Designing a minibinder against a PIN family toxin

A proline on a helix, offering a compact nonpolar ring to any partner, is the most distinctive residue of this site. The target is a putative PIN family toxin component of a toxin-antitoxin system from Betaproteobacteria, possibly one domain of the full protein. All structures here are models, and every effect on binding is a computed estimate, untested by experiment.

Target sequence: MLRLVLDTNVVLDLLYWNDPAAIPLQLGLDCGAARLLCDAACLEELRRVLRLTRFGLDEPAQARLWQRYRDTCEPVATPPAPSHPLPRCKDPDDQKFLELAFAGVADLLVTKDKALLALARRRKALGRLAIVTPAEAGLRLAPAFRPDATETAA

Starting binder, 88 residues: MREHIRRLIRIVKRTKGKENKERRREALESLEALYYMKDYNEEIKKYLRENPDSDEDAAEVLYKLVDKKKYKEWLKEELEEIEEEEKQ

Predicted structure:
């Protein structure tokens, strides 16, 4: 069982866009080998982003997507200050995902953001946490993946 | 799986310009991940059973087992197949 934190854009790629960048992650999640983590700060960012006009969502639709994601996740009580120094993301708006990942003892932080991915090589500071793309996350979930039984009657 | 592969192949075909560089890269990364997920899962499991002292994860094992030439040949064939279908 891998414990995953998804940044907001990856959440949207899975739940709203059905984006091809998220296909390997989606297939890995479908096999049930992963547990998604959330906290109040990350859920609040998702709520704010769902309001952006480019999604074309009315308020009930925004609330349905937000609640669906919240209910899928294991909640984490992230402390206001970490107990030890964390790597600093160049984009301060993304620091909350690192805070959640360490508080929840995540195995993977899944992101497409270059500022977060630039931290991936700081292995000593990250400990057991890996910062990965959605495609890499799918590969790490692959030992539990089973090819679809429909792969060929034809 | 097959539908996902075809969708990604069409994106790769349609994203040859520099303005599409990031989207093309994402589609290619997803295709490579799907190729390995469907074809090498049993090889990864076998390697981990035979190497129980290994601290490698599945992605690290996969990079050791990958036949990049075979993946590239598969990708070329998929692109050619889509192109032939669209000409007819």

That proline is the target's Pro20. With Ile23, Pro24 and Leu27 it forms a nonpolar strip facing binder helices 1 and 2. A second stretch of the target, from Ala135 to Pro147, faces helices 2 and 3 and a binder loop. Each candidate applies mutations to the current lead, initially the starting binder.

1. In E3K+N41S, the binder's Glu3 in helix 1 has no lasting contact with the target, while Asn41 in helix 2 hydrogen-bonds to the backbone of target Ala142 and Phe145. With these mutations, the complex is predicted to form more readily, and the candidate becomes the current lead. Lys3 stays out of the interface, Ser41 rests against target Ala144, and binder Met37 gains contact with target Leu27. The smaller serine may let helix 2 settle better, but neither mutation is tested alone.

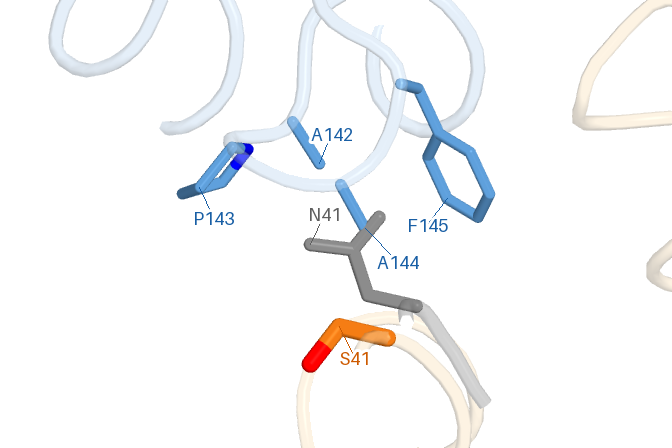
N41S beside target Ala142, Pro143, Ala144 and Phe145, with the old side chain gray, the new one orange and target residues blue. These views use one predicted model apiece and draw its polar contacts as dashes; a bond that most other predictions lack is treated as absent in the text.

2. L8Q+R23K replaces Leu8 in helix 1, which lies against target Pro20 and Ile23, and Arg23 in helix 2, which only grazes Pro20. The change is predicted to hurt binding badly. No reliable bound arrangement emerges. A polar amide plausibly suits the nonpolar strip less well than leucine does, though Lys23 may share the blame.

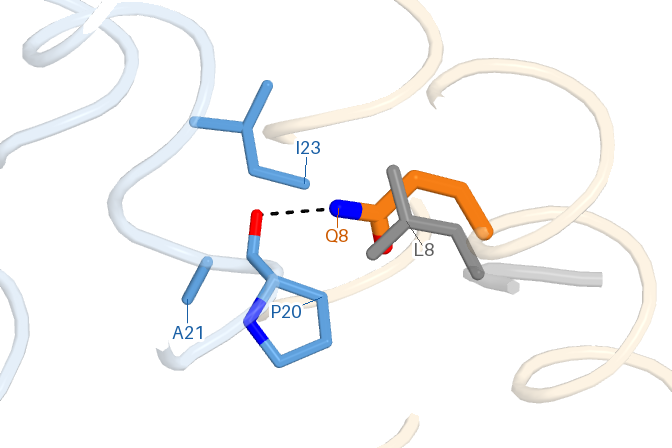
L8Q near target Pro20, Ala21 and Ile23.

3. D57S alters the binder's loop residue Asp57, which forms a salt bridge with target Arg140. Of the two designs, the current lead is predicted to be the better binder by far. Ser57 merely brushes target Glu136. A short, neutral hydroxyl presumably cannot replace a carboxylate as the arginine's partner.

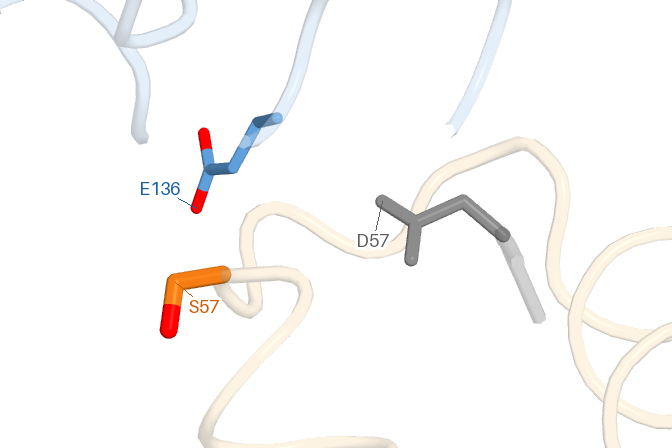
D57S near target Glu136, with the old binder laid onto the new pose.

4. R7Y+N51S changes Arg7 in helix 1, which touches target Asn18 and hydrogen-bonds to its backbone, and Asn51, a loop residue away from the interface. For this candidate, predicted binding deteriorates sharply. The model cannot place the binder with confidence. A rigid tyrosine may be unable to copy arginine's flexible reach to the backbone, but the loop mutation could also matter.

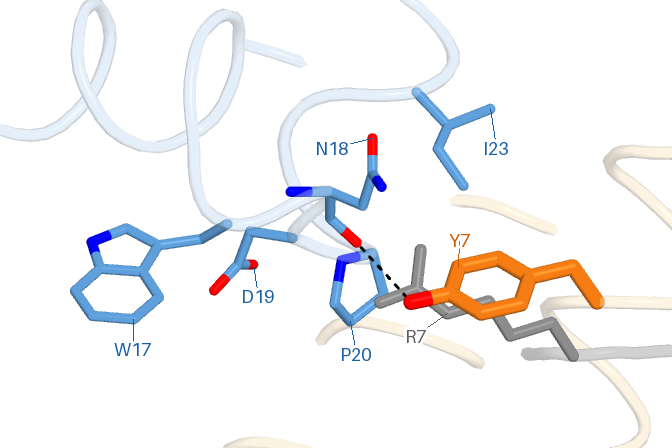
R7Y with target Trp17, Asn18, Asp19, Pro20 and Ile23.

5. D57K reverses the charge of binder Asp57, the salt-bridge partner of target Arg140. Once it carries this mutation, the binder is expected to hold the target much more loosely. No dependable complex is found. Lysine could be repelled by the arginine, but since neutral serine also fares badly, the missing negative charge is the likelier common cause.

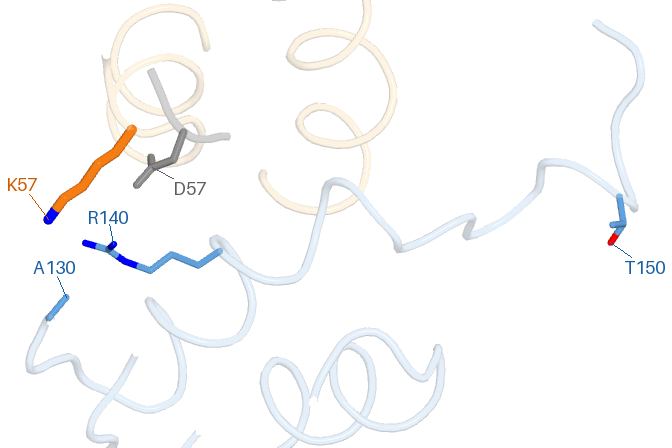
D57K with target Ala130, Arg140 and Thr150.

6. K45R exchanges one basic residue for another in helix 2, where Lys45 touches target Ala144. Against the target, it makes for a better predicted binder and becomes the current lead. Arg45 hydrogen-bonds to the backbone of target Pro143 and Phe145 and lies along Pro143 and Arg146. Binder Met1 also reaches Phe145, and Ser30 gains a hydrogen bond to the backbone of target Ala21. The broad guanidinium group probably serves backbone carbonyls well enough to outweigh the like charge of Arg146.

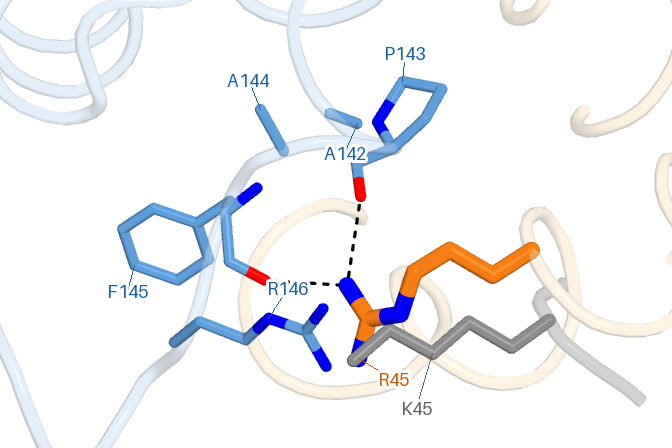
K45R alongside the target segment from Ala142 to Arg146.

7. E22I+K38E changes two helix 2 residues: Glu22, salt-bridged to target Lys114, and Lys38, in light contact with target Phe145 and Pro147. With both mutations, the complex is predicted to form far less readily. Neither new residue keeps hold of the target. The binder moves, losing the salt bridge from its Arg23 to target Asp19 and the bond from Ser30 to target Ala21. Removing Glu22's charge may contribute, but the two mutations cannot be separated.

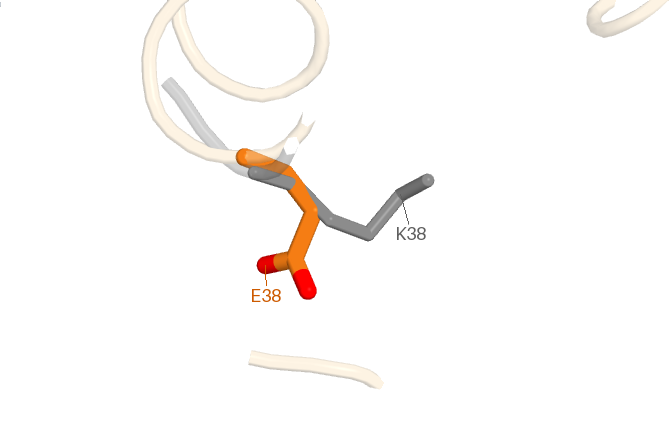
K38E, with the old binder laid onto the new pose and no target residue close enough to draw.

8. D57S returns, now in a lead containing Arg45, and again replaces the loop aspartate paired with target Arg140. The change is predicted to be very harmful to binding. Ser57 makes no stable contact, binder Arg45 lets go of target Pro143, and Met1 leaves target Phe145. This suggests that the salt bridge also helps position other parts of the interface.

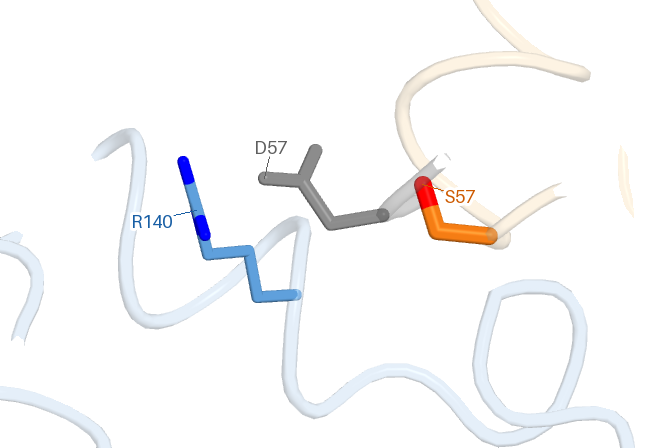
D57S beside target Arg140.

9. Y36I replaces Tyr36 in helix 2, which leans on target Leu139. Between this candidate and the current lead, the prediction strongly favors the lead. Ile36 still touches Leu139, but the binder sits differently: Met1 and Met37 lose target Phe145, Leu48 picks it up, and Arg23 parts from target Asp19. Being nonpolar is apparently not enough here, and the broad ring may help set the binder's position.

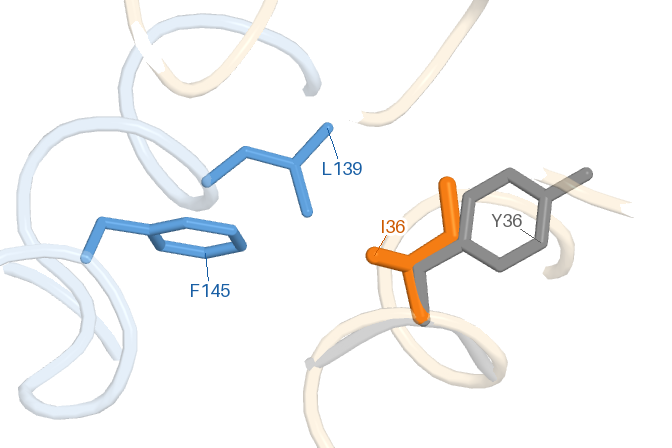
Y36I with target Leu139 and Phe145.

10. R45E puts an acid in place of binder Arg45, which bonds to the backbone of target Pro143 and Phe145 and sits near Arg146. Modeled binding deteriorates greatly. Although glutamate might seem a natural partner for Arg146, it finds no lasting contact, and binder Ala58 loses Pro143. A carboxylate cannot donate hydrogen bonds to backbone carbonyls, which probably matters more here than the neighboring charge.

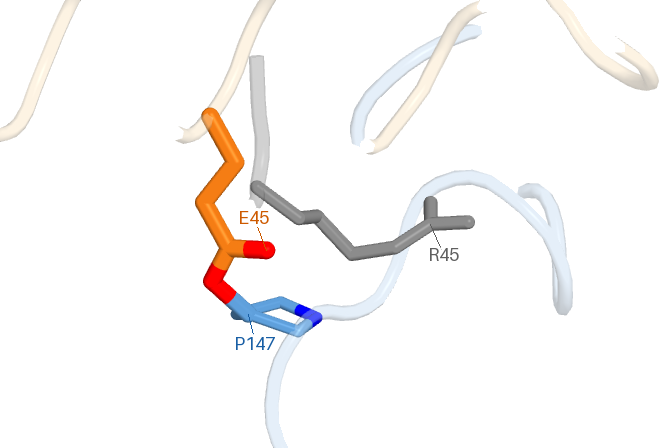
R45E near target Pro147, with the old binder laid onto the new pose.

11. E26Y replaces Glu26 in helix 2, which touches target Ala21 and forms a salt bridge with target Lys112. With this mutation, the binder is predicted to bind far more loosely. Tyr26 touches both residues but offers no charge. Binder Arg7 gains a hydrogen bond to target Asn18, while the Arg23 salt bridge and the Ser30 bond to target Ala21 disappear. The position seems to need an ion pair more than added surface.

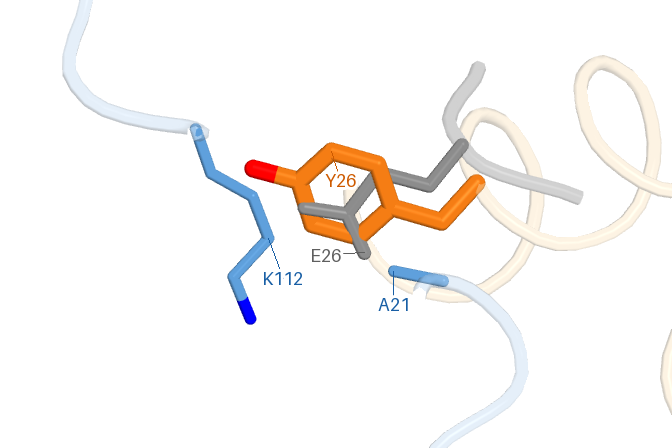
E26Y next to target Ala21 and Lys112.

12. M37R+R45V changes two helix 2 residues. Met37 nestles among target Pro24, Leu27, Gly138 and Phe145, and Arg45 bonds to the target backbone. Together the mutations make for a far worse predicted binder. No trustworthy arrangement is obtained. Either could be responsible: one puts a charge into a nonpolar hollow, and the other removes a hydrogen-bond donor.

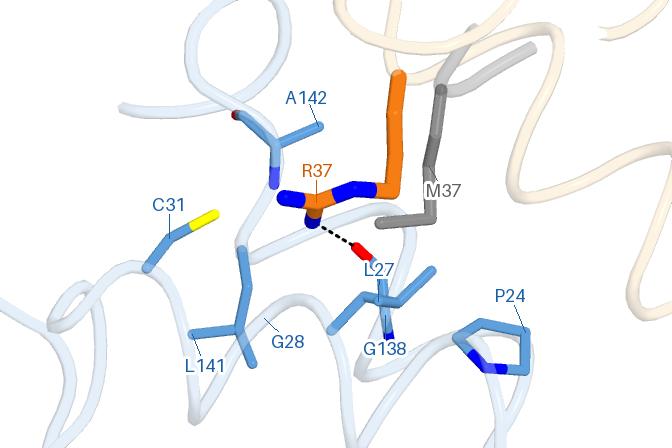
M37R among target Pro24, Leu27, Gly28, Cys31, Gly138, Leu141 and Ala142.

13. D39N neutralizes Asp39, a helix 2 residue with no persistent target contact. If the binder undergoes this mutation, its complex is expected to form more readily, so the candidate becomes the current lead. Asn39 does not engage the target either, and the contacts leave the gain unexplained.

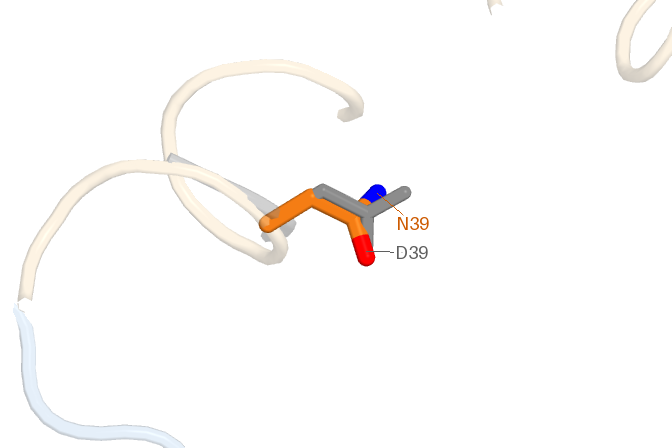
D39N, with no target residue close enough to draw.

14. R7M+R45W replaces two binder arginines: Arg7, which touches target Pro20 and bonds to the backbone of Asn18, and Arg45, which bonds to that of target Pro143 and Phe145. The change is predicted to hurt binding severely. Met7 only skims target Ile23, and Trp45 lies against target Phe145 and Pro147. Binder Met1, Tyr36 and Met37 also lose contacts. Nonpolar surface seems a poor trade for the backbone bonds, though each mutation's share is unknown.

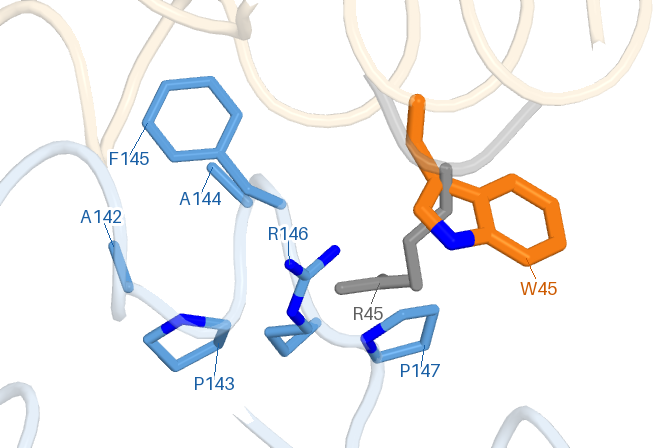
R45W beside the target segment from Ala142 to Pro147.

15. S30L enlarges Ser30 in helix 2, which touches target Pro24 and hydrogen-bonds to the backbone of Pro20 and Ala21. Of the two designs, the current lead is the better predicted binder. Leu30 touches all those residues and target Ala135, but cannot keep the hydrogen bonds. Binder Leu8, Glu26 and Ala33 each lose contact with this target helix, suggesting that leucine props the surfaces apart.

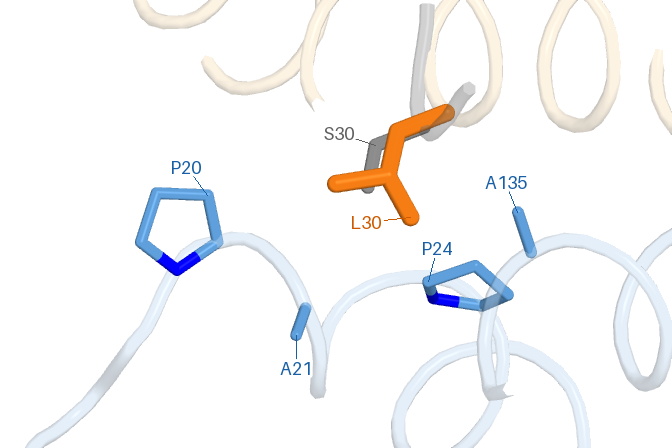
S30L among target Pro20, Ala21, Pro24 and Ala135.

16. A59W introduces a large ring in helix 3, where Ala59 sits against target Arg140. For this candidate, binding is expected to deteriorate markedly. Trp59 meets target Glu136 and Leu139 instead. Binder Asp57 no longer lies snugly against Arg140, and Arg7 and Ser30 lose contacts at the far end of the site. The ring is probably too bulky for this close approach.

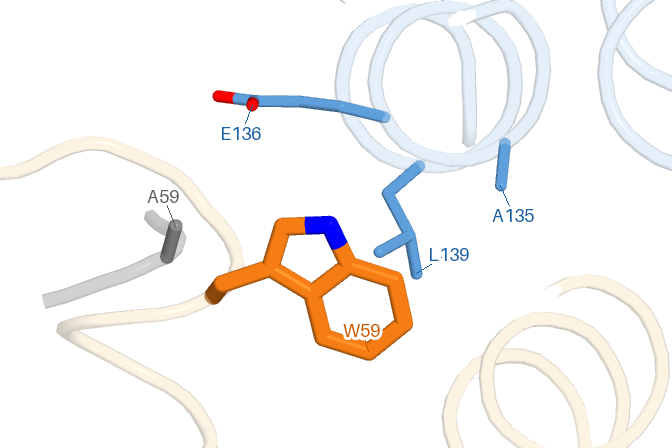
A59W near target Ala135, Glu136 and Leu139, with the old binder laid onto the new pose.

17. L34V shortens Leu34 in helix 2, which rests on target Ile23 and Pro24. After this mutation, the binder is predicted to bind about as before, and the current lead is kept. Val34 retains Pro24 and trades Ile23 for Leu27. The nonpolar strip appears to offer alternative contacts to a smaller aliphatic side chain.

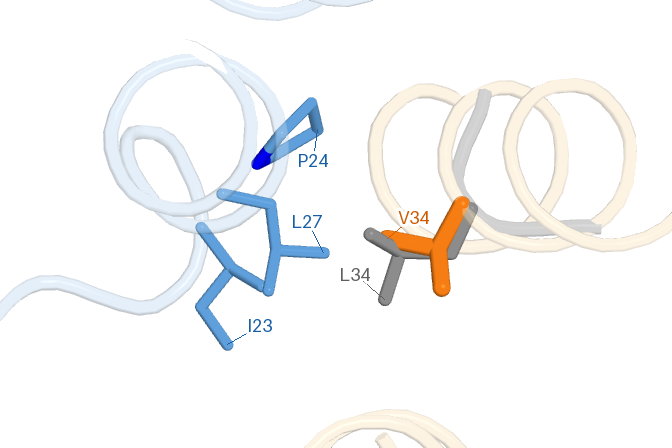
L34V facing target Ile23, Pro24 and Leu27.

18. L34I moves the branch point of the same binder leucine, the neighbor of target Ile23 and Pro24. It makes for an essentially unchanged predicted binder and is not carried forward. Ile34 touches target Ile23 and Leu27, while binder His4 loses Leu27 and Ala59 loses target Arg140. As with valine, nonpolar character seems to matter more than exact shape.

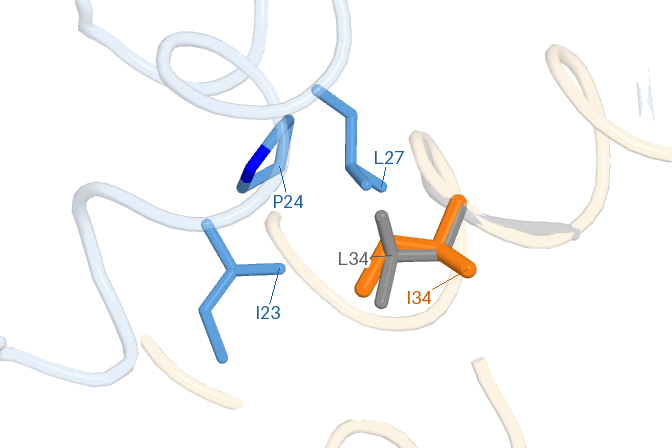
L34I facing target Ile23, Pro24 and Leu27.

The best design overall is candidate 13, which carries E3K+N41S+D39N+K45R. It is predicted to bind far better than the starting binder, and its interface is modeled with confidence.

Final binder: MRKHIRRLIRIVKRTKGKENKERRREALESLEALYYMKNYSEEIRKYLRENPDSDEDAAEVLYKLVDKKKYKEWLKEELEEIEEEEKQ

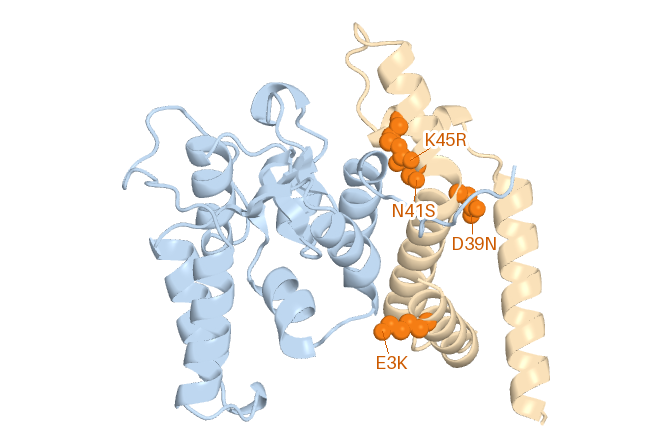
The whole final complex, with the target pale blue, the binder pale orange and side chains that differ from the start as orange spheres.

The predictions favor a binder that covers the target's nonpolar surfaces and secures their edges with polar contacts. Binder Leu8, Leu34 and Met37 cover the strip from target Pro20 to Leu27, and Tyr36 meets target Leu139. Position 34 accepts leucine, valine or isoleucine, whereas position 36 prefers tyrosine to isoleucine. The case for Leu8 and Met37 rests on their contacts and on paired mutations.

At the edges, the models favor acids at binder positions 57 and 26, facing target Arg140 and Lys112, and arginine at 45, bonding to the backbone of target Pro143 and Phe145. Binder Arg7 appears to play a similar role at target Asn18, although it is never changed alone. Close approaches favor small residues: a hydrogen-bonding serine at binder position 30 and alanine at 59. The predictions argue against removing those acids, adding bulk at the tight spots, or giving up backbone hydrogen bonds for extra nonpolar surface or a hoped-for salt bridge.